Designing an antibody Fv against a four helix bundle protein from Candidatus Peribacteria

The binder covers a stretch of helical surface and neighbouring loops on this four helix bundle protein from Candidatus Peribacteria, a patch that mixes charged and greasy side chains. All the complexes described here are computer models, and every binding outcome is a prediction drawn from them, not a measurement.

Target sequence: MHIRMHEKLIVWQESHKLCVWVYQLTGKFPDRERFGLITQMQRASFSVSANIAEGNRRRTTRDKIRFLNISAASLEEVHSGFFLAKDLQYISLEEFHKTDIFINRVSYLLMRFTIALKNV

Starting Fv: VH: QVQLQQSGAELAKPGASVNLSCKASGYTFDYSSIHWVKQRPGQGLEWIGYIILEDGKTSYNQQFKDKATLTADKSSSTAYMQLSRLTYEDSSVYYCARDEETEFFFLDGMAVWGTGTTVTVSS VL: DVLMTQIPLSLPVSLGDQASISCRSSQNLQRGNGDTSLEWYLQKPGQSPKLLIYKASNRASGVPDRFSGSGSGTDFTLKISRVEAEDLGVYYCFQTKHDNRTFGSGTKLEIK

Residues are numbered sequentially along each chain. Those marked VH or VL belong to the binder, and all others belong to the target. Each candidate is built on, and compared with, the best design so far, called the parent sequence.

Q: Would a candidate with VH K57R and VL D35E be predicted to bind less well than the parent sequence?

A: No, better binding is predicted, and both substitutions are kept. In CDR-H2, VH Lys57 rests against His97. Arginine retains that contact and adds a salt bridge to Asp100. In CDR-L1, VL Asp35 has no lasting contact, whereas glutamate, one carbon longer, pairs with Lys28. Both appear to bring a charge within reach of its opposite, and either could account for the gain.

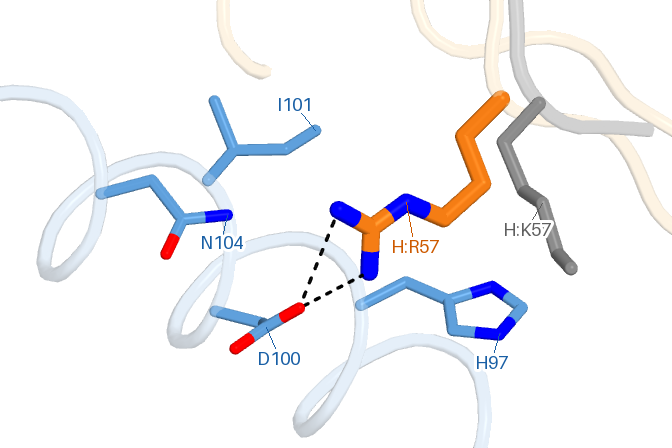
VH K57R beside target His97, Asp100, Ile101 and Asn104, with the old side chain gray, the new one orange and the target's residues blue. Dashes in these pictures mark polar contacts in a single prediction; the text counts only contacts that most of the models share.

Q: A colleague thinks VH S32E, L107I and D108N together weaken predicted binding. Is that true?

A: No, the candidate is predicted to bind more strongly and becomes the parent sequence. In CDR-H3, VH Asp108 sits near the like-charged Glu95, and neutral asparagine removes that repulsion. VH Ile107 settles against Glu94, Glu95 and Lys98, where leucine had no stable contact. In CDR-H1, VH Ser32 only grazes Lys98, and glutamate finds no regular partner. Closer packing and less repulsion plausibly help, though their shares cannot be separated.

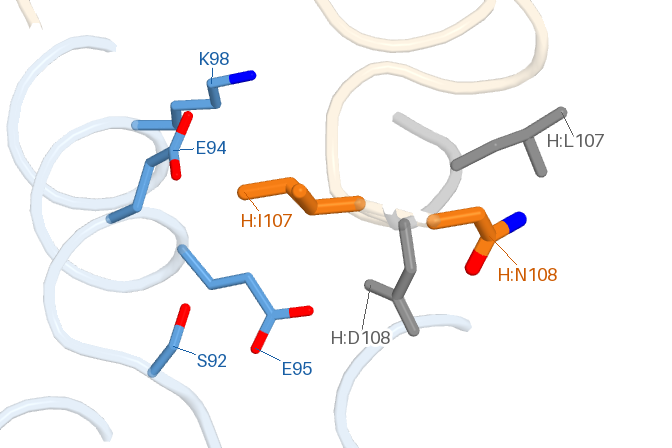
VH L107I and D108N near target Glu94, Glu95 and Lys98, with the old binder laid onto the new pose.

Q: My budget covers only improvements. Does VH I107F with VL N33D qualify?

A: It doesn't, as predicted binding goes down and the parent sequence stays. VH Phe107 still meets Glu94 and Lys98 but loses Glu95. In CDR-L1, VL Asn33 hydrogen bonds to the backbone of Lys28 and Tyr90, while aspartate merely lies against Gly27 and Lys28. Aspartate lacks the amide that lets asparagine donate hydrogen bonds, which may explain part of the loss.

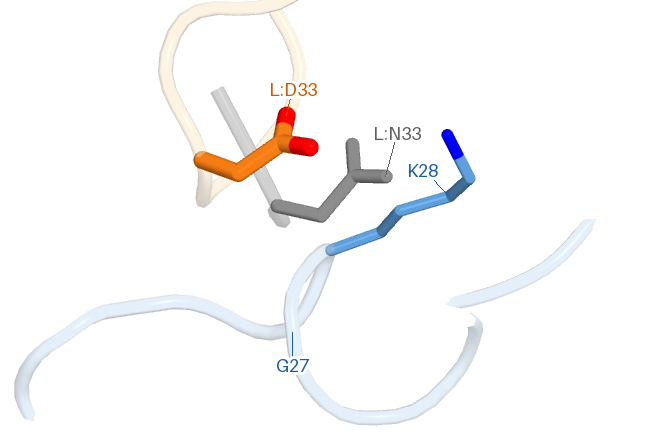
VL N33D near target Gly27 and Lys28, with the old binder laid onto the new pose.

Q: Suppose VH S33G, VH F104E and VL Q30R are introduced. What happens to binding?

A: It is predicted to weaken, so none is kept. In CDR-H1, VH Ser33 hydrogen bonds to Glu94 and Lys98, but glycine offers only a backbone bond to Glu94. In CDR-H3, VH Phe104 lies against Trp21 and Phe102, a greasy patch that glutamate abandons. VL Gln30 brushes Gln89, and arginine holds nothing. VH Glu32 gains a salt bridge to Lys98, apparently too little compensation, and bonds to Arg105 are lost as well.

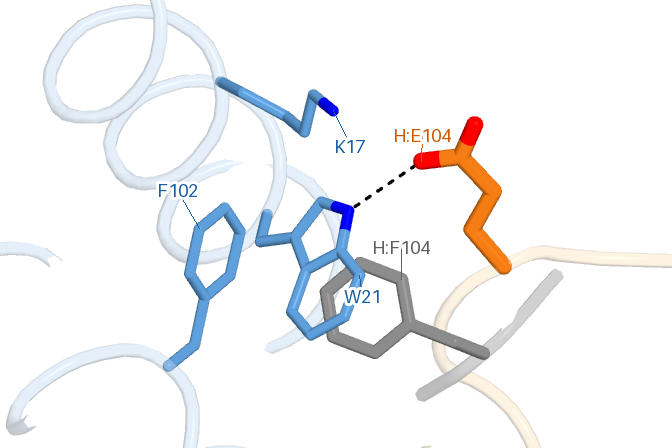
VH F104E with target Lys17, Trp21 and Phe102.

Q: Is a candidate with VH R57E, VH F105M and VL K97S expected to bind less well than the parent sequence?

A: Yes, it is expected to bind much more weakly, and it is dropped. VH Glu57 hydrogen bonds to His97, but the charge reversal removes the salt bridge with Asp100, a likely cost. In CDR-H3, VH Met105 keeps phenylalanine's contacts with Trp21 and Thr99 while trading Leu25 for Lys98. In CDR-L3, VL Ser97 gives up lysine's faint touch on Gln89.

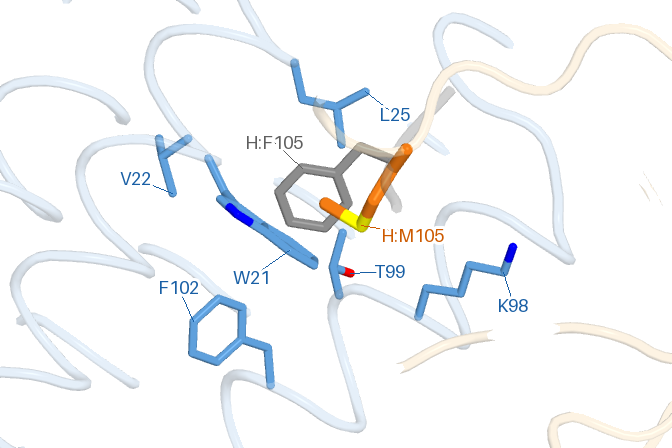
VH F105M among target Trp21, Leu25, Lys98, Thr99 and Phe102.

Q: My colleague believes VH F104V, VL G32A and VL D99A reduce modelled binding. What is your opinion?

A: The prediction agrees, by a wide margin, so the parent sequence stands. The smaller VH Val104 no longer reaches Trp21 or Phe102. In CDR-L1, VL Gly32 uses its backbone to hydrogen bond with Arg32 and Gln89. Alanine leans on Gln89 and Tyr90 without those bonds, and neighbouring VL Asn33 loses its bond to Lys28. Even a methyl group may disturb this loop's fit. VL Ala99, in CDR-L3, loses only a glancing contact with Leu93.

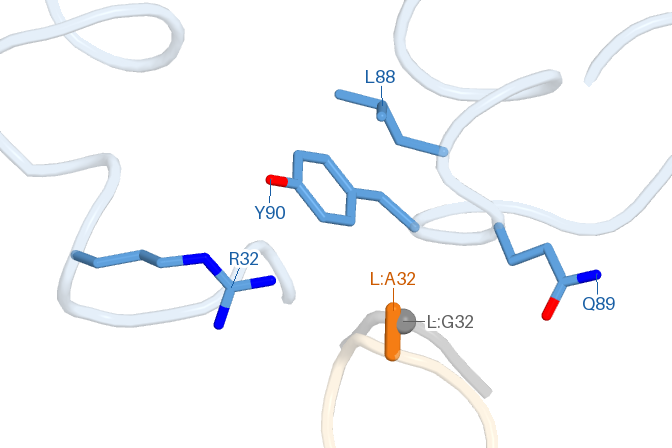
VL G32A beside target Arg32, Leu88, Gln89 and Tyr90.

Q: If I can pay only for predicted gains, does VH S33F with VL G32I make the cut?

A: It doesn't. Predicted binding falls steeply, and the candidate is discarded. The model cannot place it reliably, so its contacts are unknown. Both substitutions put bulky hydrophobic groups where small residues hydrogen bond to the target, VH Ser33 to Glu94 and Lys98, and VL Gly32 to Arg32 and Gln89. Crowding is a reasonable guess.

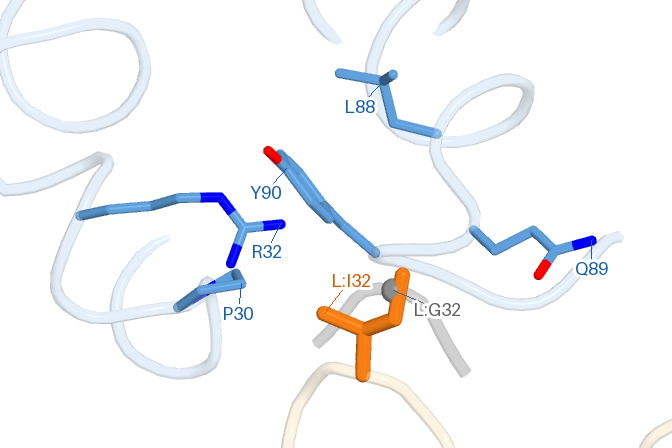
VL G32I with target Pro30, Arg32, Gln89 and Tyr90.

Q: What would happen if VH Y31F and S59T were introduced?

A: Little change at all is predicted, and the parent sequence is retained. In CDR-H1, phenylalanine loses VH Tyr31's hydrogen bond to Arg105 and its contact with Trp21. It keeps the backbone bond to Lys98 and lies against Lys98, Ile101, Phe102 and Arg105, suggesting that the ring matters more than the hydroxyl. In CDR-H2, VH Thr59 skims Leu93, as serine does, and also His97.

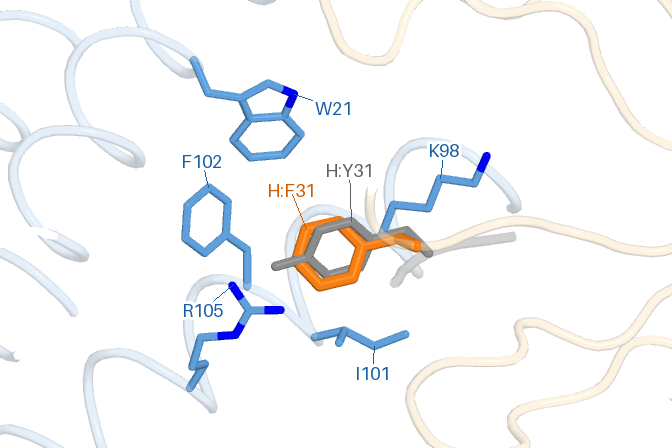
VH Y31F among target Trp21, Lys98, Ile101, Phe102 and Arg105.

Q: Would VH Y50H, VL R31V and VL N33T be predicted to give weaker binding?

A: Yes, predicted binding is far weaker, and none carries forward. No dependable pose emerges, so only the parent sequence offers clues. There, VH Tyr50 in CDR-H2 rests on Glu94 and hydrogen bonds to His97. In CDR-L1, VL Arg31 bonds to the backbone of Gln89 and Ile91, and VL Asn33 to that of Lys28 and Tyr90. The replacements may lack the reach or polar groups to do the same.

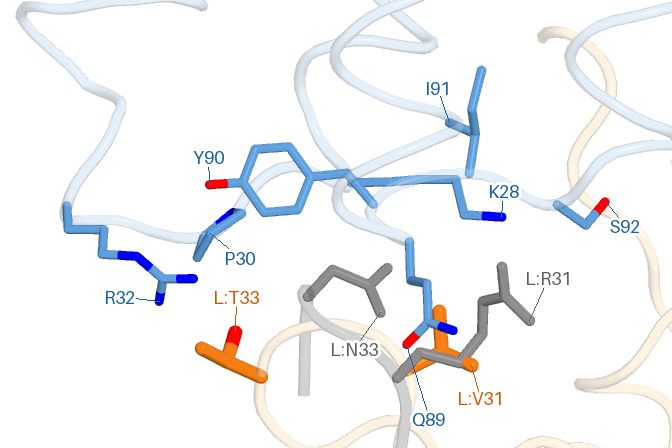
VL N33T and R31V near target Lys28, Gln89, Tyr90 and Ile91, with the variant laid onto the earlier design's pose.

Q: Is my colleague correct that a candidate with VH G109V, VL T96S and VL K97F is predicted to bind more poorly than the parent sequence?

A: No, stronger binding is predicted, and all three are adopted. In CDR-L3, VL Lys97 scarcely reaches Gln89, whereas phenylalanine spreads over Gln89, Ile91 and Ser92. A broad ring seems to suit this uncharged stretch of loop. VH position 109 in CDR-H3 and nearby VL position 96 have no lasting target contact before or after, but they could contribute by shaping their loops. Contacts shift elsewhere too, with VH Phe106 taking up Trp21 as VH Phe104 leaves it.

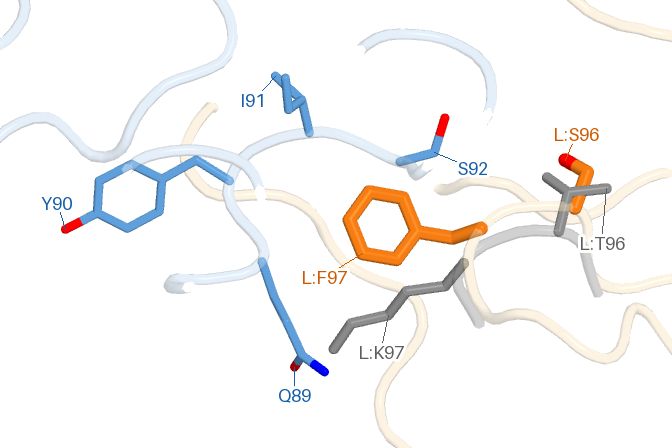
VL K97F and T96S near target Gln89, Tyr90, Ile91 and Ser92, with the old binder laid onto the new pose.

Q: On a budget reserved for gains, do VH F105S, VL G32W and VL N33D qualify?

A: They don't. Modelled binding drops sharply, and they are set aside. VH Phe105 now only brushes Gln24, and serine makes no stable contact. VL Gly32 lightly skirts Lys28 through Asp31, while tryptophan presses against Pro30, Arg32 and Tyr90 and bonds to the Gln89 backbone. VL Asp33 swaps a backbone bond with Lys28 for a salt bridge. These gains come as VL Arg31 loses Lys28 and Tyr90 and VL Phe97 loses Gln89, though the contacts do not fully explain so large a fall.

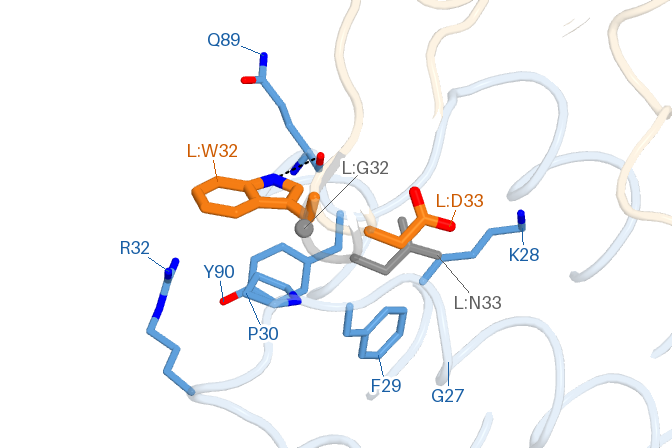
VL G32W and N33D near target Lys28, Pro30, Arg32, Gln89 and Tyr90.

Q: Suppose the binder receives VH Y50W, VL G32L and VL E35L. How does it fare?

A: Binding is expected to weaken greatly, so the parent sequence remains. The modelled placement is too uncertain to read contacts from. Tryptophan lacks the hydroxyl of VH Tyr50, which bonds to Glu94 and His97. VL Leu32 adds bulk in place of glycine, and VL Leu35 cannot form glutamate's salt bridge with Lys28. Any of these might be responsible.

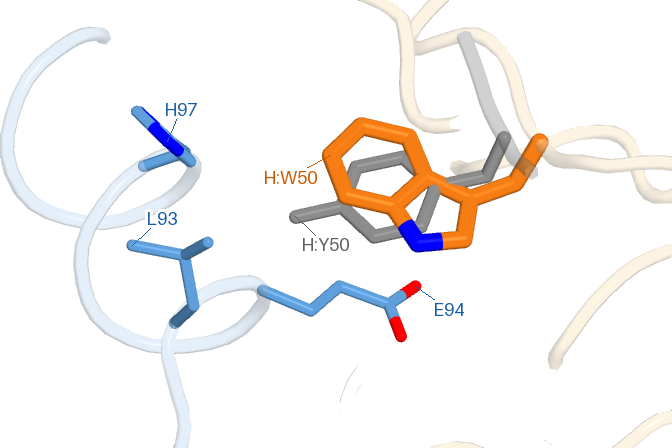
VH Y50W with target Leu93, Glu94 and His97.

Q: Is a candidate with VH I52W and F106L expected to bind less well than the parent sequence?

A: Yes, its predicted binding is weaker, and it is not kept. In CDR-H2, VH Trp52 covers His97, Lys98 and Ile101, as isoleucine does, and adds Glu94. In CDR-H3, VH Leu106 keeps phenylalanine's contact with Trp21 but loses Lys98. VH Tyr31 also loses its hold on Trp21 and Lys98, perhaps displaced by the larger ring nearby.

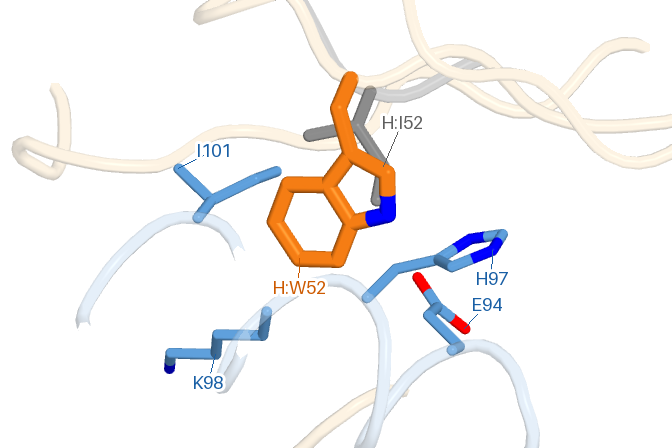
VH I52W against target Glu94, His97, Lys98 and Ile101.

Q: My colleague suspects that VL N33Q, H98Y and R101H lower computed binding. Do you agree?

A: Yes, the predicted loss is large, and the candidate is dropped. In CDR-L3, VL Arg101 forms a salt bridge with Glu94, which the shorter, mostly neutral histidine hardly reaches. VL Gln33 loses asparagine's backbone bond to Lys28 and only grazes that region. VL position 98 has no regular contact either way. The lost polar anchors are likely causes, and VH Tyr31 and VL Arg31 also shed hydrogen bonds.

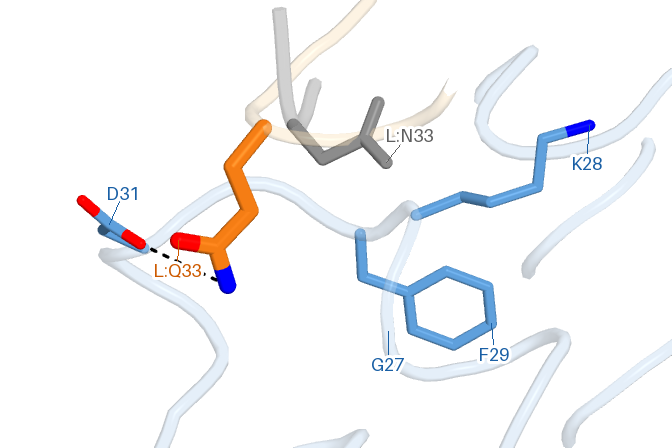
VL N33Q beside target Gly27, Lys28, Phe29 and Asp31.

The best design overall carries VH S32E, K57R, L107I, D108N and G109V with VL D35E, T96S and K97F. It is predicted to bind far better than the starting Fv, with a confidently modelled interface.

Final Fv: VH: QVQLQQSGAELAKPGASVNLSCKASGYTFDYESIHWVKQRPGQGLEWIGYIILEDGRTSYNQQFKDKATLTADKSSSTAYMQLSRLTYEDSSVYYCARDEETEFFFINVMAVWGTGTTVTVSS VL: DVLMTQIPLSLPVSLGDQASISCRSSQNLQRGNGETSLEWYLQKPGQSPKLLIYKASNRASGVPDRFSGSGSGTDFTLKISRVEAEDLGVYYCFQSFHDNRTFGSGTKLEIK

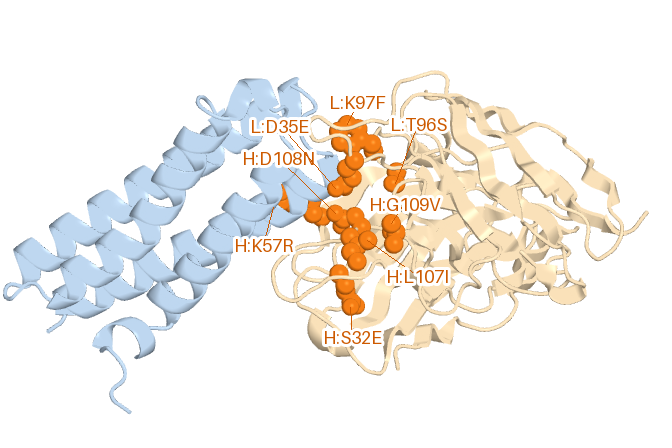
The final complex, with the target pale blue, the binder pale orange and the side chains that differ from the start as orange spheres.

Although substitutions were tested only in groups, the predictions favor matching the target's charges: VH Arg57 for Asp100, VL Glu35 for Lys28, VL Arg101 for Glu94 and VH Asp99 for Lys98. They also favor hydrogen bonding side chains around Glu94, His97 and Lys98, namely VH Ser33, Tyr50 and neutral Asn108. Greasy surfaces appear to want aromatic rings at VH positions 31 and 106 over Trp21 and Lys98, a compact VH Ile52 against Ile101, and VL Phe97 along Gln89, Ile91 and Ser92.

The predictions argue for preserving VL Arg31, Gly32 and Asn33, which fit against the target's backbone around Lys28 and Tyr90. They argue against reversing or removing paired charges, adding an acid beside Glu95, replacing the CDR-H3 phenylalanines with smaller or polar residues, and adding bulk at VL position 32 or VH positions 33, 50 and 52.